Biochemist: This site on a plasmid-related protein from Salinisphaeraceae mixes arginines and acidic residues with tyrosines. How can an antibody Fv cover the rings while satisfying the charges?

The target: MRTEEILVERYGAYLTLEQLADMLHREPQSLRTSLNQETNALAPLARLRRKIGRRMYFRAADVAAFMEGEHA

The starting Fv: VH: QVQLVQSGAEVKKPGSSVKVSCRASGGNFKGSDVSWVRQAPGQGLEWMGGIIPVLDVTHYAQKFQGRVTITADASTSTAYMELSSLRSEDTAVYYCARTIDDDDDYDSELAFYLAYWGQGTLVTVSS VL: AIRMTQSPSSVSASVGDRVTITCRASQSVSSWLAWYQQKPGKAPKLLIYSASSLQSGVPSRFSGSGSGTDFTLTISSLQPEDFATYYCQQNFYYPRTFGPGTKVDIK

Backbone model:
């Protein structure tokens, strides 16, 4: 099963900040701080986030591509 | 204030389909997260699936995968749930429920929870 | 799917009693847990979100606590209008799952 399919099955097609933190084994507050830093290693993923009203999301496909790039 | 009004009760034969509507008044329909939840007589609540209209993303509980279709029409602020191949155990009250989607709401975490509920639609499946 | 359990399945209590309902998830759902109240013939009503945050318009006698796998709803002084069934629901993993409910009867 592909990484994206695993994420979609577990969290859905879009992940919230706290779900992303769970997937990355990070504390949500620490992740929030890192995503707000333009020079952080997570900046490529932070630039792909989407806001819908007050909800912040990361597309599962983008998260999967980011993670696979780190593992390849 | 958001109000959710569902279509009326239906009586269906086994093997047929039902399509329940959920019309919103007020709020930002496109940005909301709409869920469908059913409750068989005397039983608990069961999440069936949901849709985020602006993302055009649907999710279904595995139990209903292949039998349920959830759609949305932003022009009428209406969500739909269609359940096919009906059986007697599908007799239930079907609720739509939605998140708060106001731009100026205070608590952002509340935006992920089902704060608005429709009145429910009784679907009875009998021969 | 995340299995949710609730305890007790039912409780009968007097007006003014403290009522405690527990909810357990089969794995951590962080703080992504809601509590709903449902009265006979009515739609569920959101009471608590994010485990411990009180929804607007909900009386302060209701409170929620917990994180991870173990959660509690407390009614500090039971009132006649609190006759209902209470459901927890995890909102962290798909599919979203409800607990089986706890029926509260008032004498």

Structural biologist: Every structure and binding effect here is a computed prediction, not an experimental finding. Numbering runs sequentially along each chain, and each mutant is compared with the reference, the best design so far.

Biochemist: Take light-chain Y93I+Y94I. Y93 packs against target R10 and Y11 and hydrogen-bonds to D22. Y94 pairs backbones with target R10 and touches Y11 and G12.

Structural biologist: The pair is predicted to diminish binding, and no reliable pose emerges. Isoleucine cannot hydrogen-bond to target D22, which may contribute.

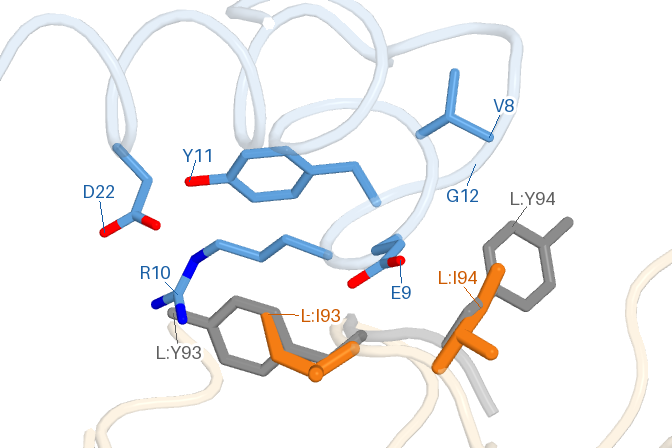
Light-chain Y93I+Y94I near target R10, Y11 and D22, with old side chains gray, new ones orange and target residues blue. Here and below, any dashes link polar atoms that lie close in one sampled model; only those that persist from model to model count as bonds in the text.

Biochemist: What about heavy-chain G31N+A111Q+F112W with light-chain Y94D? The backbones of G31 and A111 hydrogen-bond to target R55, while F112 contacts target T16, R55 and Y57.

Structural biologist: This mutant is predicted to bind more weakly. Its placement is uncertain, though larger residues might crowd target R55.

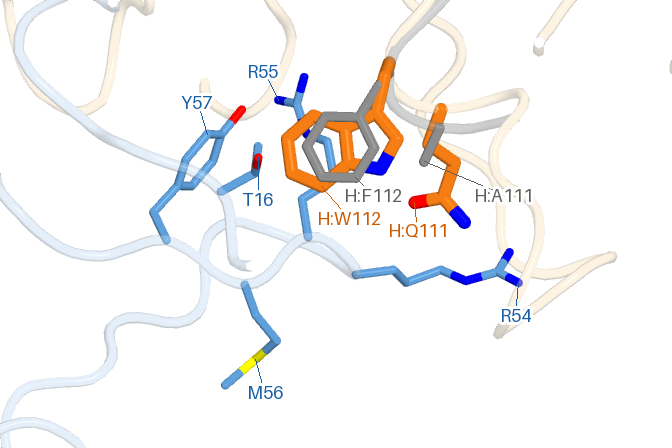
Heavy-chain A111Q+F112W near target T16, R55 and Y57.

Biochemist: And light-chain F92L+Y93I? F92 lies against target E18, Q19 and D22, its backbone bonding to Q19.

Structural biologist: It is predicted to diminish binding sharply. No dependable pose supplies an explanation, but aliphatic side chains may replace these flat rings poorly.

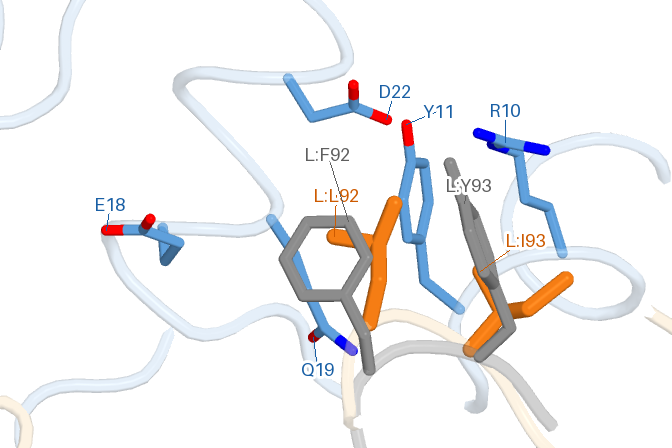
Light-chain F92L+Y93I near target Y11, E18, Q19 and D22.

Biochemist: Consider heavy-chain L55I+V57M+S108W with light-chain Y94R. L55 touches target Y14 and I52, V57 touches A13 and Y14, and S108 touches R54.

Structural biologist: Weaker binding is predicted. With the pose unresolved, no single substitution can be blamed.

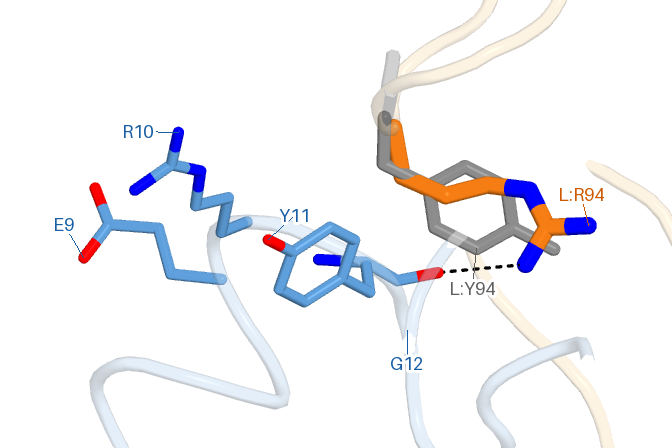
Light-chain Y94R near target R10, Y11 and G12.

Biochemist: How about heavy-chain A111P with light-chain W32Y? A111 rests on target R55, and W32 packs on target T16 and E18, hydrogen-bonding to E18.

Structural biologist: Together they are predicted to boost binding, giving a new reference. Light-chain Y32 keeps the packing but hydrogen-bonds to target T16, and heavy-chain P111 has no lasting contact. The pose shifts, costing some heavy-chain packing on target I52 and Y14. The new hydroxyl may help, though neither substitution is isolated.

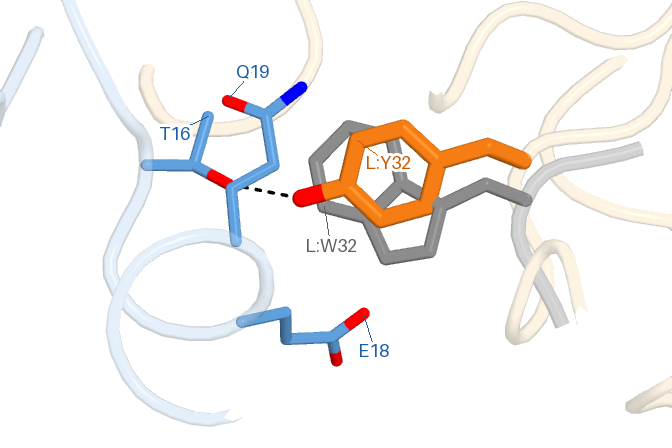
Light-chain W32Y near target T16, E18 and Q19.

Biochemist: Then heavy-chain I100A+S108V? I100 makes no steady contact, and S108 now sits against target R55.

Structural biologist: Predicted binding is essentially unchanged. Heavy-chain A100 grazes target R55 and V108 grazes M56, suggesting peripheral roles.

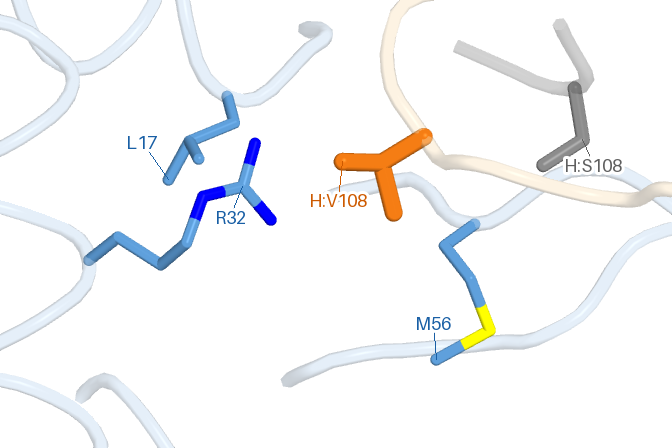
Heavy-chain S108V near target L17, R32 and M56, with the old binder overlaid on the new pose.

Biochemist: What if heavy-chain S108G accompanies light-chain Y94F, whose tyrosine still touches target Y11 and G12?

Structural biologist: The mutant is predicted to bind about as tightly. Light-chain F94 retains that packing and the backbone bond to target R10, so the hydroxyl seems dispensable. Heavy-chain G108 only brushes target R54 and R55.

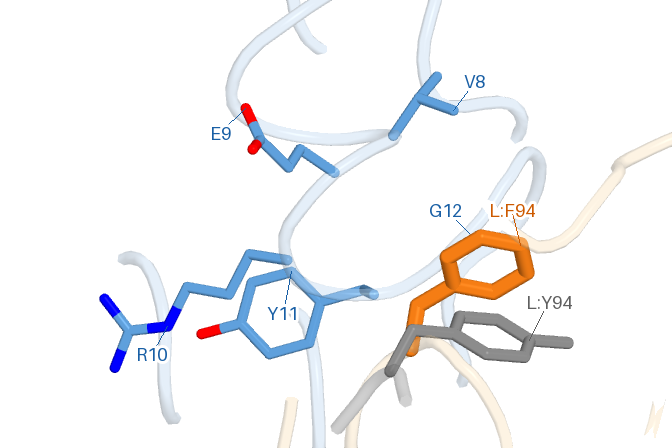
Light-chain Y94F near target R10, Y11 and G12.

Biochemist: And heavy-chain G31Y with light-chain Y94T? G31 no longer has a steady partner.

Structural biologist: Little change is predicted. Heavy-chain Y31 reaches target I52 and G53, but other heavy-chain contacts come and go. Light-chain T94 keeps the bond to target R10 and hydrogen-bonds to the Y11 and G12 backbone, so a ring appears unnecessary there.

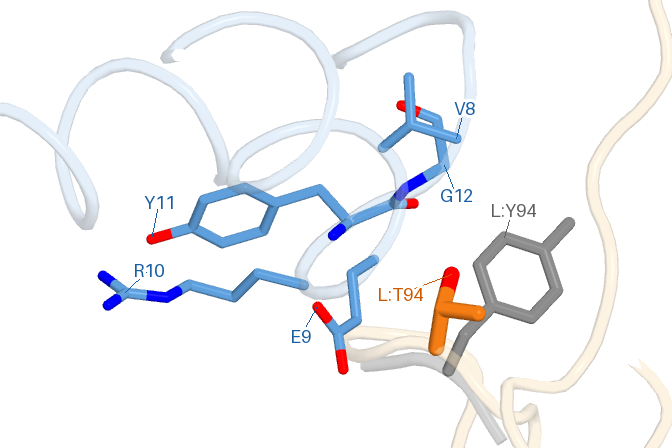
Light-chain Y94T near target R10, Y11 and G12.

Biochemist: Take heavy-chain S108P, beside target R55, with light-chain Y93D, at the hydrogen bond to target D22.

Structural biologist: This is predicted to bind far more weakly, without a trustworthy pose. Aspartate could repel target D22, and proline could distort the heavy-chain loop.

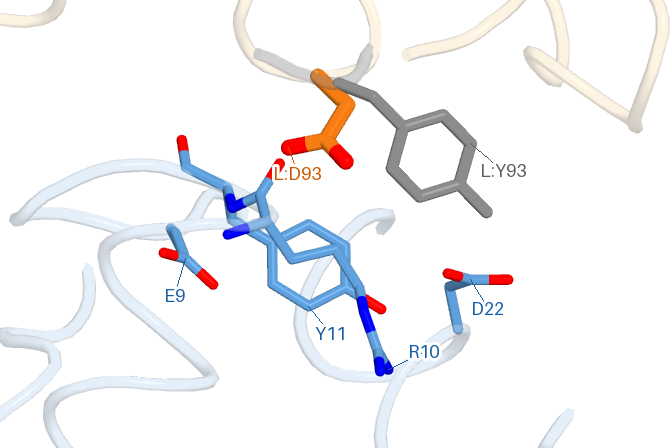
Light-chain Y93D near target R10, Y11 and D22, overlaid on the earlier design's pose.

Biochemist: What of heavy-chain D102E+F112H with light-chain S30N+Y93R? D102 lacks steady contacts, F112 touches target T16, and S30 hydrogen-bonds to target E18.

Structural biologist: The set is predicted to diminish binding greatly, and its pose is uncertain. Every mutant replacing light-chain Y93 fares worse, suggesting that its ring and hydroxyl suit this spot, although other substitutions always come along.

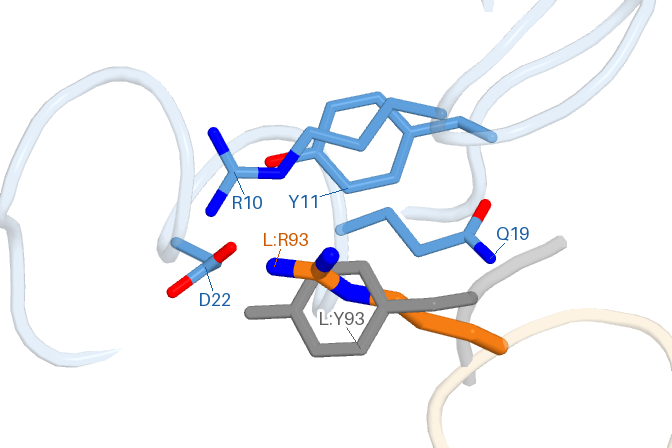
Light-chain Y93R near target R10, Y11, Q19 and D22.

Biochemist: And light-chain N91S+F92W? N91 skims target Q19, while F92 covers E18, Q19 and D22.

Structural biologist: Much weaker binding is predicted. Light-chain S91 loses touch and W92 keeps the phenylalanine's contacts, but light-chain Y93 loses its bond to target D22, and heavy-chain F112 leaves target T16. Perhaps the bigger ring displaces its neighbor, or the asparagine supports the loop.

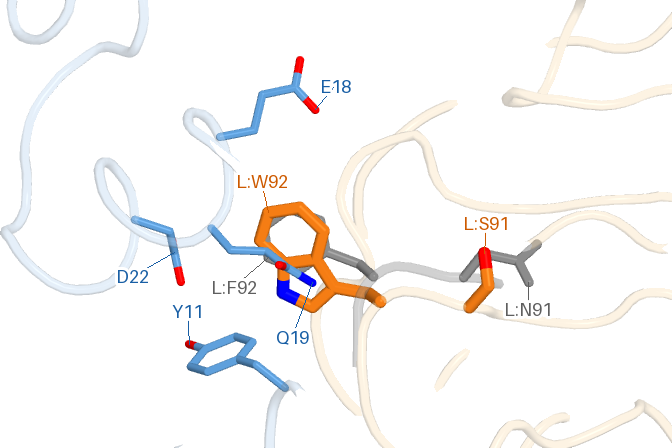
Light-chain N91S+F92W near target Y11, E18, Q19 and D22.

Biochemist: Consider heavy-chain I52L+S108V+E109S with light-chain Y94S. I52 and E109 have no steady partners, S108 touches target R55, and Y94 touches target Y11 and G12.

Structural biologist: This mutant is predicted to bind far more tightly and becomes the reference. Heavy-chain L52 packs on target Y14, and heavy-chain D33 hydrogen-bonds to it. Heavy-chain V54 and L55 gain packing on target I52 and R50 respectively, while V108 and S109 make only glancing contact. Light-chain S94 preserves the backbone bond to target R10. Better enclosure of target Y14 is a plausible cause, but the credit belongs to the set.

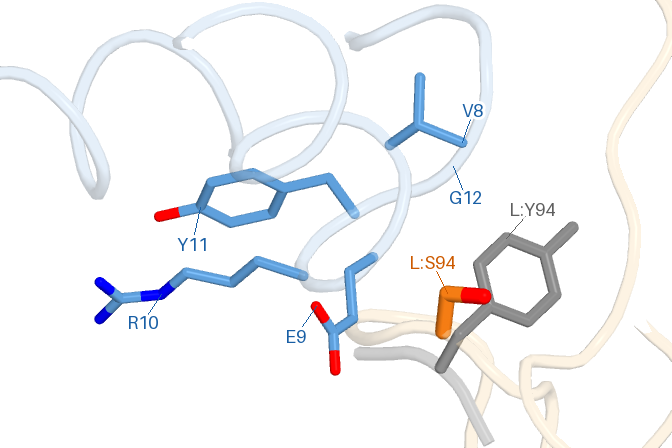
Light-chain Y94S near target R10, Y11 and G12.

Biochemist: What about heavy-chain V57E+S109L? V57 now packs against target A13, Y14 and R59, and S109 grazes T16.

Structural biologist: The pair is predicted to diminish binding severely. Heavy-chain E57 forms a salt bridge with target R59 but gives up the valine's packing, and L109 just brushes target R55 and Y57. Heavy-chain L55 and H59 also lose contacts. An ion pair apparently cannot repay the lost nonpolar fit.

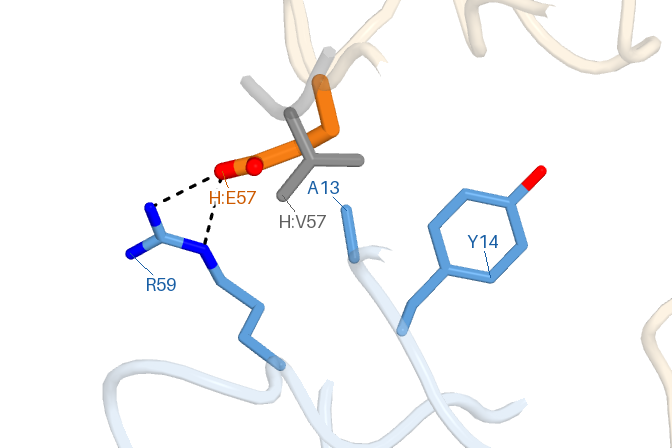
Heavy-chain V57E near target A13, Y14 and R59.

Biochemist: And heavy-chain Y106F+P111L? Y106 skims target R54 and R55, and P111 now rests on target Y14 and Y57.

Structural biologist: This mutant is predicted to bind much more weakly. Both new residues pack on target R55, but the proline's contacts disappear, and heavy-chain L55 leaves target Y14. Proline may hold the loop in a shape that fits those tyrosines.

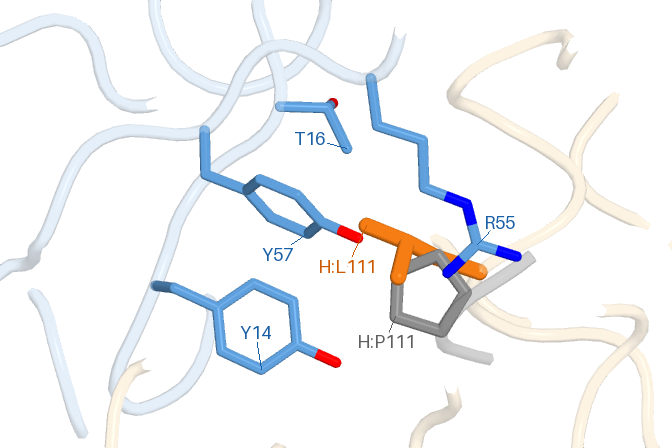
Heavy-chain P111L near target Y14, T16, R55 and Y57.

Biochemist: Then heavy-chain Y106S+L110D, where L110 packs against target R55?

Structural biologist: That is predicted to boost binding, so it becomes the reference. Heavy-chain S106 has no stable contact, and D110 only grazes target R55. Heavy-chain P111 trades target Y14 for R55, and light-chain Y32 adds target Q19. Negative charge near the arginine might help, but no salt bridge appears, and the contacts leave the gain largely unexplained.

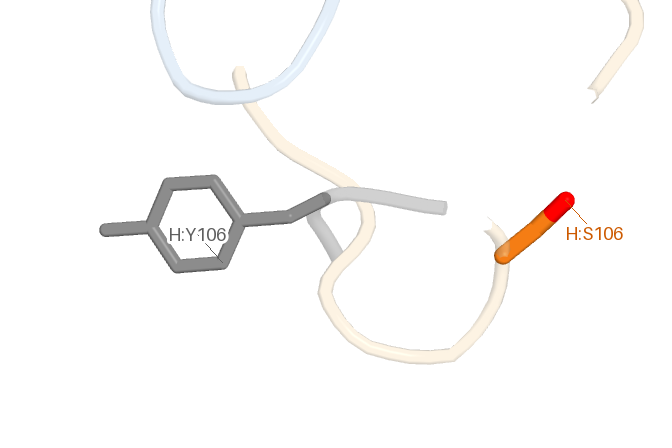
Heavy-chain Y106S, with the old binder overlaid on the new pose and no target residue near enough to draw.

Biochemist: Which design is best overall?

Structural biologist: That one, carrying heavy-chain I52L+Y106S+S108V+E109S+L110D+A111P and light-chain W32Y+Y94S. It is predicted to bind far more tightly than the start, with a confidently modelled interface.

Its sequence: VH: QVQLVQSGAEVKKPGSSVKVSCRASGGNFKGSDVSWVRQAPGQGLEWMGGILPVLDVTHYAQKFQGRVTITADASTSTAYMELSSLRSEDTAVYYCARTIDDDDDSDVSDPFYLAYWGQGTLVTVSS VL: AIRMTQSPSSVSASVGDRVTITCRASQSVSSYLAWYQQKPGKAPKLLIYSASSLQSGVPSRFSGSGSGTDFTLTISSLQPEDFATYYCQQNFYSPRTFGPGTKVDIK

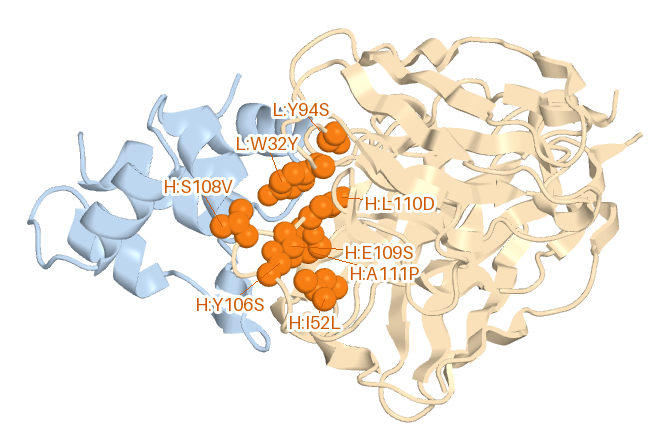
The final complex, with the target pale blue, the binder pale orange and side chains differing from the start as orange spheres.

Biochemist: So what does this target want?

Structural biologist: The predictions favor nonpolar heavy-chain L52, V54, L55 and V57 over the patch around target Y14 and I52, with heavy-chain D33 hydrogen-bonding to Y14 and H59 packing alongside. Heavy-chain P111 and F112 cover the stretch around target T16, R55 and Y57.

On the light chain, they favor hydroxyls at S30 and Y32 for target E18 and T16, phenylalanine at 92 against target Q19, and tyrosine at 93 for target D22. Light-chain position 94 appears to need mainly its backbone bond to target R10, and a small serine serves.

Although the substitutions come in groups, the predictions argue against replacing light-chain F92 or Y93, giving up heavy-chain P111, or trading the packing of heavy-chain V57 for a salt bridge.